# Mutating a minibinder against a bacterial coil containing protein

The target was a coil containing protein from bacteria.

Target sequence: MITDFELEEIEARCANASPGPWKAYIEGRDHESGSDFIMTGSDEDIEMLGATVADYDFIANAKQDIPRLVAEIRRLRNELIK

Starting binder: DMELIDKFFKLQKEELGEARKIFARPKRQTMRKAMKDPSLTVDELVEELKERARELGIDEELIEKHDSVIRSFFKNFKEFLEANQ

Nothing here was measured in the lab: the structures and all changes in binding were computed.

## Step 1: Asp6His/Phe9Ser

Asp6His/Phe9Ser, in the binder's first helix, was predicted to be neutral. Asp6 had rested against target His31 and hydrogen-bonded to the backbone of target Glu32. His6 gave up that bond but reached target Tyr25, while the small Ser9 kept Phe9's contact with target Ser33 and lost Glu32. Elsewhere, binder Met2 left target His31, Ala24 left target Ser35, and Arg28 lost its hydrogen bond to target Ser33. The new ring contact may have offset these losses. The starting design remained the current lead.

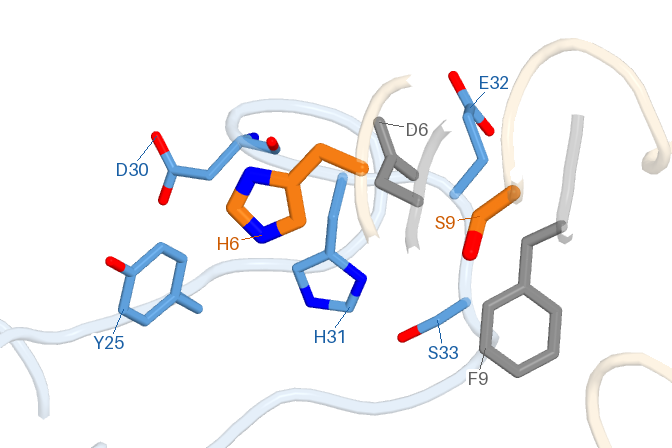
Asp6His/Phe9Ser near target Tyr25, His31, Glu32 and Ser33, with old side chains in gray, new ones in orange and target residues in blue. Throughout, dashed lines are the polar contacts of just the one model drawn; the text counts only contacts that most of the models share.

## Step 2: Lys13Asn/Arg20Tyr/Arg32Lys

Predicted affinity decreased with Lys13Asn/Arg20Tyr/Arg32Lys. In the current lead, Lys13, Arg20 and Arg32 formed salt bridges with target Glu32, Glu27 and Asp45, respectively. The variant could not be placed reliably, so its contacts were unknown. Removing positive charges that faced an acidic loop was a plausible cause.

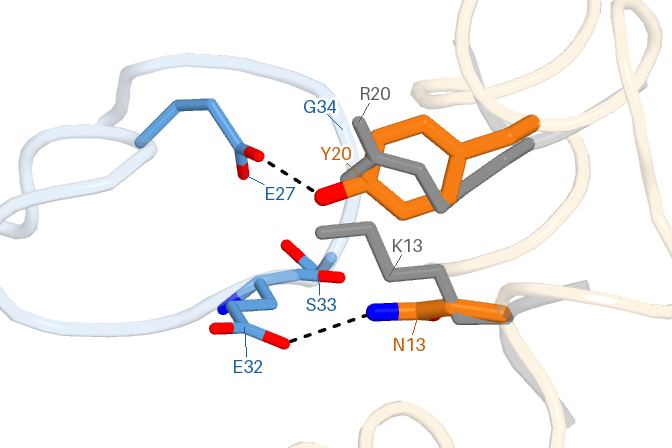
Arg20Tyr and Lys13Asn beside target Glu27, Glu32, Ser33 and Gly34.

## Step 3: Lys27Ser/Arg28Thr/Arg52Glu

The calculation disfavored Lys27Ser/Arg28Thr/Arg52Glu and left the binding geometry uncertain. Arg28, in binder helix 2, had paired with target Asp45 and Glu47, hydrogen-bonded to Ser33 and Ser35, and lain against Phe37. Threonine has neither the reach nor the charge for that role. Binder Lys27 had bonded to the target's Ser33 backbone, and Arg52Glu reversed a charge facing target Glu44, so the blame could not be assigned to one mutation.

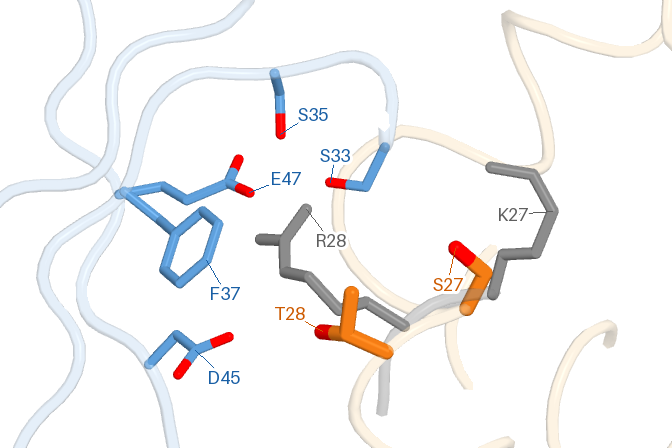
Arg28Thr and Lys27Ser laid onto the earlier design's pose, with target Ser33, Ser35, Phe37, Asp45 and Glu47.

## Step 4: Lys13Ala/Ala24Val/Arg28Leu

Lys13Ala/Ala24Val/Arg28Leu was predicted to be deleterious, and no dependable complex emerged. Nonpolar side chains could not reproduce the salt bridges of binder Lys13 and Arg28. Binder Ala24 had also sat against target Gly34 and Ser35, where a branched valine may have been too bulky.

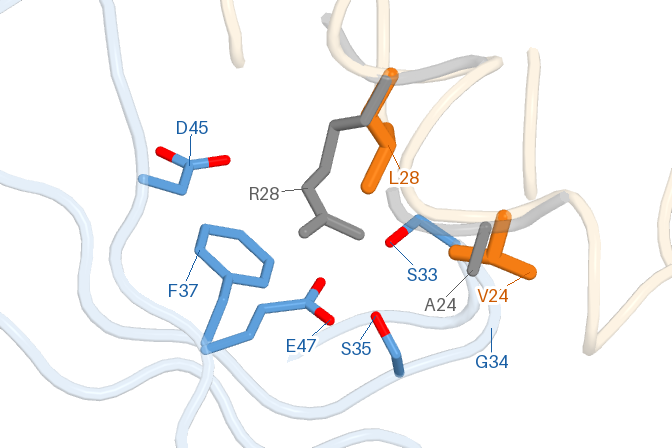
Arg28Leu and Ala24Val overlaid on the earlier design's pose, near target Gly34, Ser35, Phe37, Asp45 and Glu47.

## Step 5: Arg20Leu/Ala24Ser

Arg20Leu/Ala24Ser lowered predicted affinity and left the binder's placement unresolved. Arg20 had held both the Glu27 side chain and the Glu32 backbone of the target, polar interactions that leucine cannot make. Serine added only a hydroxyl at binder position 24, though even that may have fitted poorly so near the target loop.

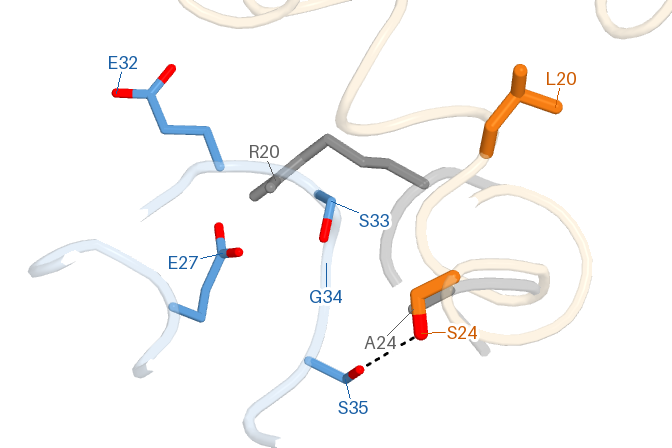
Ala24Ser and Arg20Leu with target Glu27 and the stretch from Glu32 to Ser35.

## Step 6: Arg32Asn/Lys36Asn/Arg52Lys

Predicted affinity was essentially unchanged by Arg32Asn/Lys36Asn/Arg52Lys. The original residues had formed salt bridges with target Asp45, Asp43 and Glu44, respectively, and none of the replacements kept a persistent contact. These bridges therefore seemed dispensable, perhaps because exposed ion pairs often gain little over being solvated by water. The mutations were not carried forward.

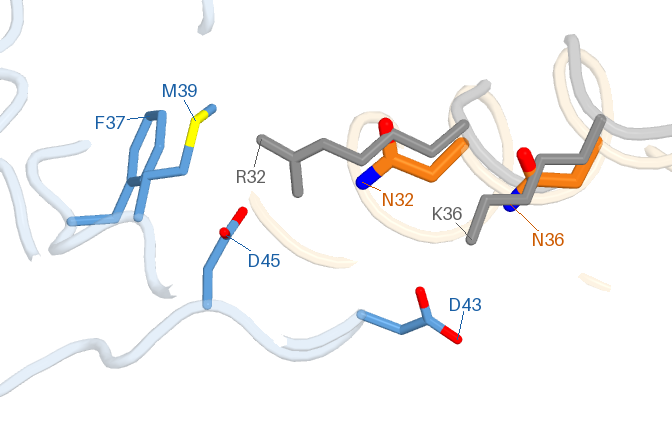
Arg32Asn and Lys36Asn near target Phe37, Met39, Asp43 and Asp45.

## Step 7: Phe9Met/Lys10Leu/Ala24Pro

Phe9Met/Lys10Leu/Ala24Pro was disfavored by the calculation, which found no trustworthy arrangement for the pair. Binder Phe9 and Lys10 had both leaned on target Glu32, and leucine removed a positive charge beside that acid. Proline, lacking a backbone amide hydrogen, may also have distorted helix 2 where it met target Gly34 and Ser35.

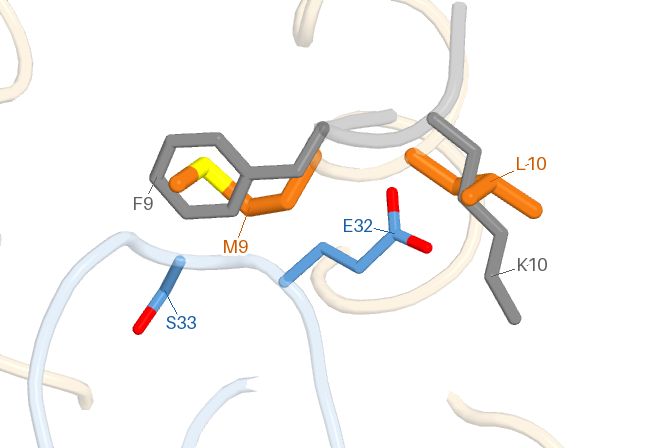
Lys10Leu and Phe9Met laid onto the earlier design's pose, beside target Glu32 and Ser33.

## Step 8: Asp6Gln/Ala24Tyr/Arg52Glu

With Asp6Gln/Ala24Tyr/Arg52Glu, predicted affinity fell, and the new contacts could not be determined. Binder positions 6 and 52 had tolerated other changes, which cast suspicion on a large tyrosine replacing alanine against target Gly34. Repulsion between binder Glu52 and target Glu44 could also have contributed.

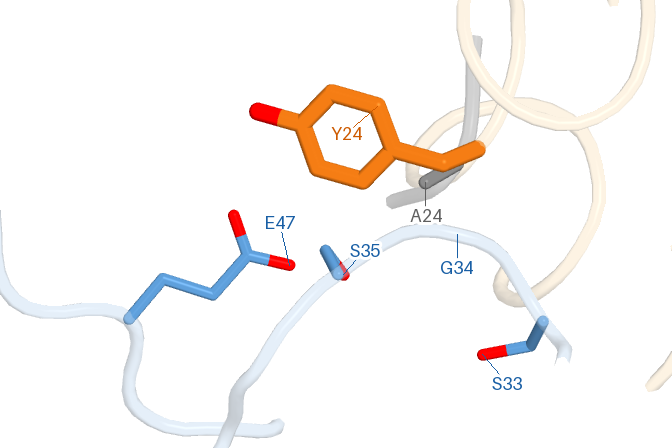
Ala24Tyr with target Ser33, Gly34, Ser35 and Glu47.

## Step 9: Met2Leu/Arg32Asn

Met2Leu/Arg32Asn was predicted to be deleterious, with no well-defined binding mode. Binder Met2 had nestled among target Tyr25, His31, Phe37 and Met39, a largely hydrophobic patch lying mostly on strands. Since Arg32Asn had been part of the neutral step 6, Met2Leu was the likelier cause. Leucine is also hydrophobic, but its shorter, branched shape may not have spanned the patch.

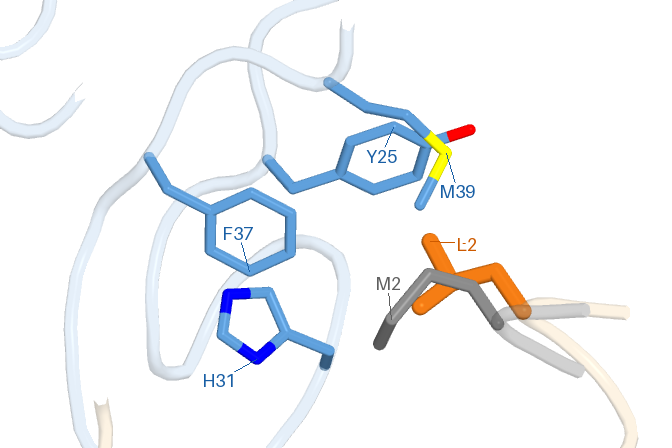
Met2Leu among target Tyr25, His31, Phe37 and Met39.

## Step 10: Met2His/Arg20Asn/Arg28Ser

Predicted affinity dropped with Met2His/Arg20Asn/Arg28Ser, and the binder could not be docked convincingly. The mutations put a more polar residue at the target's hydrophobic patch and removed the arginines that had reached target Glu27, Asp45 and Glu47. Any of these changes could have been responsible.

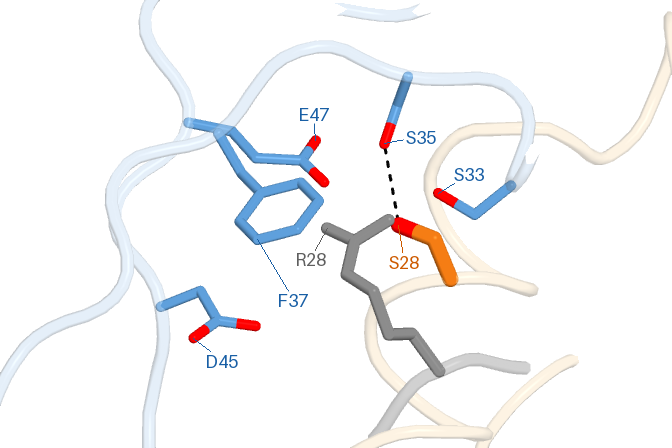
Arg28Ser with target Ser33, Ser35, Phe37, Asp45 and Glu47.

## Step 11: Ala24Lys/Arg52Lys

The calculation disfavored Ala24Lys/Arg52Lys and gave no reliable picture of the interface. Arg52Lys had been tolerated in step 6, which pointed to binder position 24. Extra positive charge might seem suited to an acidic target, but alanine had faced target Gly34 and Ser35, where there was probably little room for lysine.

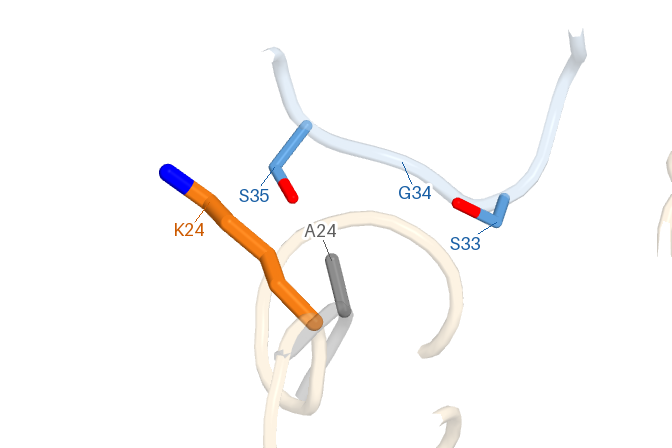
Ala24Lys beside target Ser33, Gly34 and Ser35.

## Step 12: Arg25Lys/Lys27Phe

Predicted affinity increased greatly with Arg25Lys/Lys27Phe. In binder helix 2, Arg25 had hydrogen-bonded to the backbone of target Asp45 and touched Glu47. Lys25 kept both interactions, settled against Asp45 and added a salt bridge with target Glu44. Phe27 lost Lys27's bond to the target's Ser33 backbone and made no lasting contact, while binder Met2 slipped away from target Met39.

The compact lysine tip may have suited this acidic loop, and phenylalanine may have helped indirectly through the binder's own fold. Neither mutation was tried alone. The double mutant became the current lead.

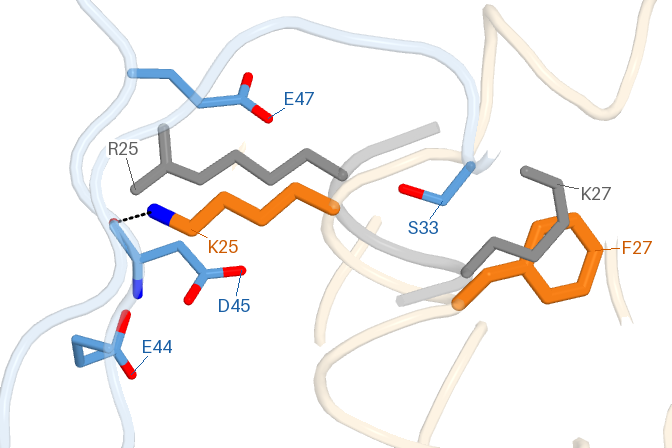
Arg25Lys/Lys27Phe with target Ser33, Glu44, Asp45 and Glu47.

## Step 13: Arg20Lys/Lys25Arg/Gln29Val

Against the new lead, Arg20Lys/Lys25Arg/Gln29Val was predicted to be deleterious. Lys20 preserved arginine's interactions with target Glu27, Glu32 and Gly34 and also touched Ser33. Binder Arg25 lay less closely against target Asp45 but retained the Glu44 salt bridge, so that bridge was not unique to lysine. Val29 lost Gln29's hydrogen bond to target Glu44 and offered nothing in its place.

Farther away, binder Phe9 and Lys13 let go of target Glu32, and Lys21 of target Gly34. The cost may have come from several small losses together.

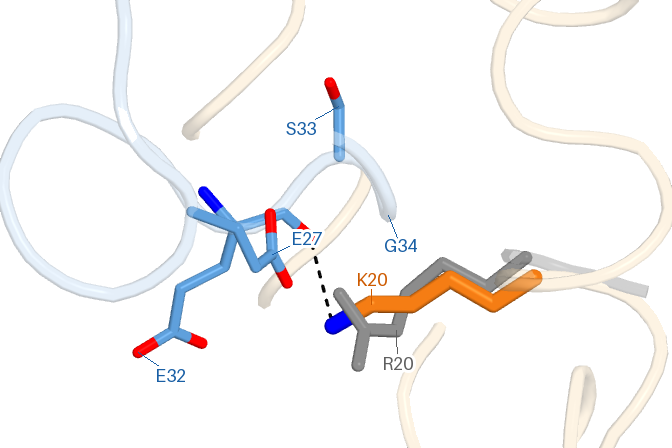
Arg20Lys near target Glu27, Glu32, Ser33 and Gly34.

## Step 14: Arg20Phe/Lys25Thr

Arg20Phe/Lys25Thr sharply decreased predicted affinity, leaving no credible bound structure. Arg20 had tied helix 2 to target Glu27, and Lys25 had tied it to target Glu44 and Asp45. Uncharged replacements probably weakened the hold on both acidic regions at once.

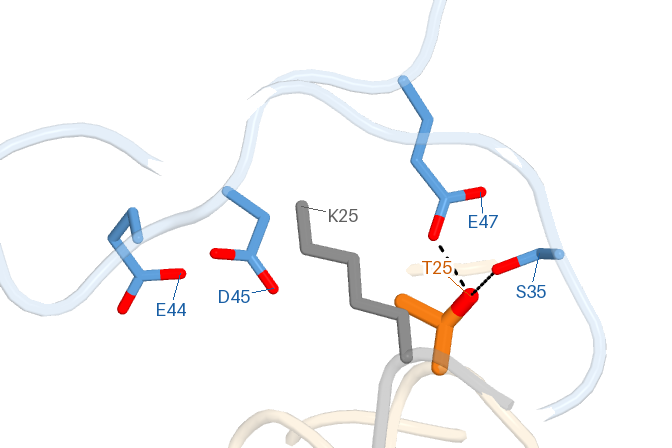
Lys25Thr with target Ser35, Glu44, Asp45 and Glu47.

## Step 15: Met2Phe/Gln29Leu/Glu82Lys

Met2Phe/Gln29Leu/Glu82Lys was predicted to be beneficial. Phe2 kept the contacts with target Tyr25, His31 and Phe37 and regained Met39, suggesting that a broad aromatic ring covered this patch well. Leu29 could not hydrogen-bond to target Glu44 as glutamine had, but it stayed in contact, unlike the shorter valine. Lys82, in helix 4, had no stable target partner, though it made the binder's net charge more complementary to the target's.

The gain came even though binder Phe9 lost target Glu32 and binder Arg28 lost target Ser33. The individual contributions were not separated, and all three mutations joined the current lead.

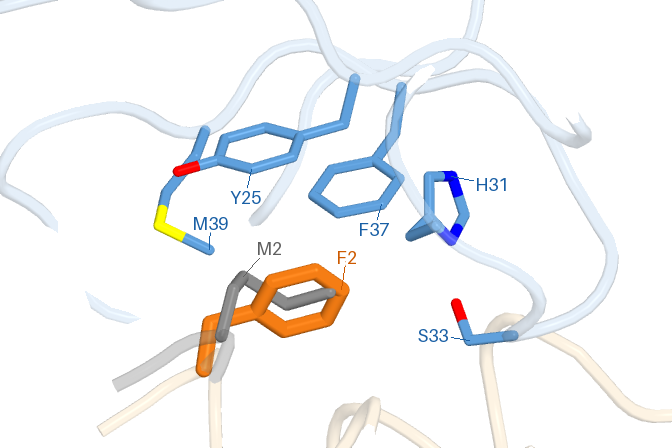
Met2Phe among target Tyr25, His31, Ser33, Phe37 and Met39.

## Step 16: Phe9His/Ala24Lys

The calculation strongly disfavored Phe9His/Ala24Lys and could not settle the binder's position. Phe9 had touched only target Ser33 in the current lead, and serine had been tolerated in its place in step 1. Crowding of target Gly34 and Ser35 by Lys24 was the more likely explanation, as in step 11.

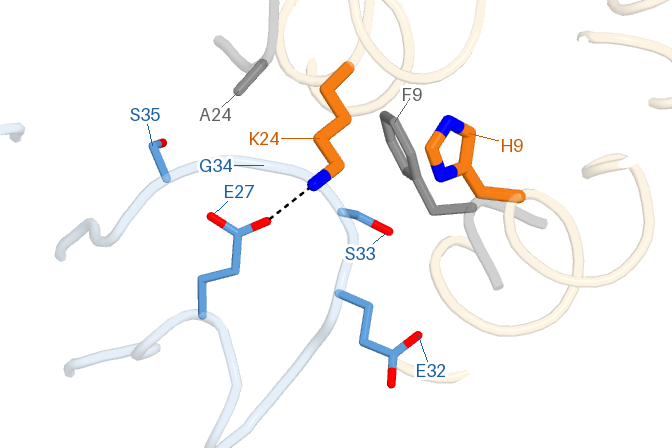
Ala24Lys and Phe9His near target Glu27 and the stretch from Glu32 to Ser35.

## Step 17: Phe2Glu/Lys10Glu/Arg20Pro

Predicted affinity fell steeply with Phe2Glu/Lys10Glu/Arg20Pro, and the modelled complex was too uncertain to interpret. Each mutation had a plausible cost. Glu2 brought a charge to the target's hydrophobic patch, Glu10 put an acid beside target Glu32, and Pro20 removed the partner of target Glu27 while risking a kink in helix 2.

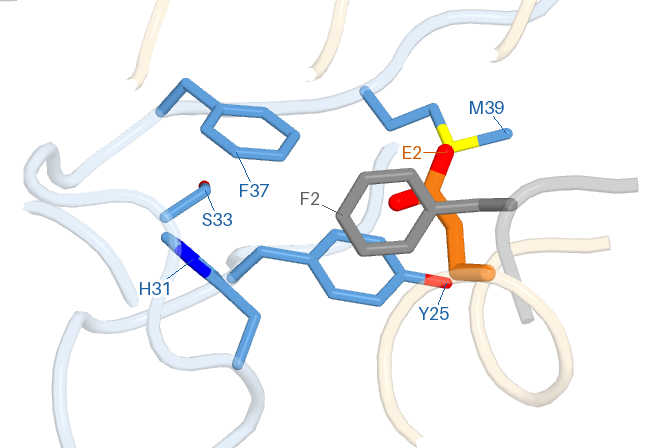
Phe2Glu with target Tyr25, His31, Ser33, Phe37 and Met39.

## The final design and what the predictions favored

The best design came from step 15 and carried Met2Phe/Arg25Lys/Lys27Phe/Gln29Leu/Glu82Lys. Its predicted binding was far better than the starting design's, although its interface was modelled with only moderate confidence.

Final binder: DFELIDKFFKLQKEELGEARKIFAKPFRLTMRKAMKDPSLTVDELVEELKERARELGIDEELIEKHDSVIRSFFKNFKEFLKANQ

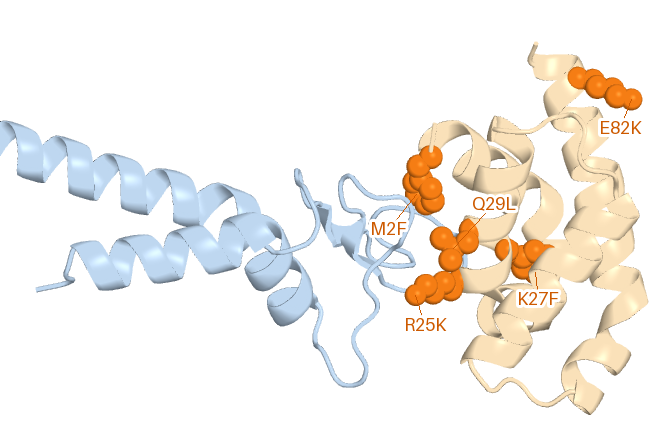
The whole final complex, with the target in pale blue, the binder in pale orange and side chains that differ from the start as orange spheres.

The predictions favored a large hydrophobic residue at binder position 2, with phenylalanine covering target Tyr25, His31, Phe37 and Met39 in the best design. Along helix 2 they favored long, positive side chains: Arg20 for target Glu27 and the Glu32 backbone, Lys25 for target Glu44 and the Asp45 backbone, and Arg28 for target Asp45, Glu47, Ser35 and Phe37. Between these, a small alanine at position 24 fitted against target Gly34 and Ser35, and every variant that replaced it was disfavored.

In supporting roles, binder Lys10 and Lys13 met target Glu32, and Leu29 lay against target Glu44. Binder positions 6, 9, 32, 36 and 52 tolerated some substitutions, and position 27 needed no direct contact.

The calculations argued against bulk at position 24, loss of positive charge at 20, 25 or 28, leucine or polar residues at 2, prolines in helix 2, and acids facing the target's acidic loops. Because every step combined mutations, these preferences remained inferences about individual positions.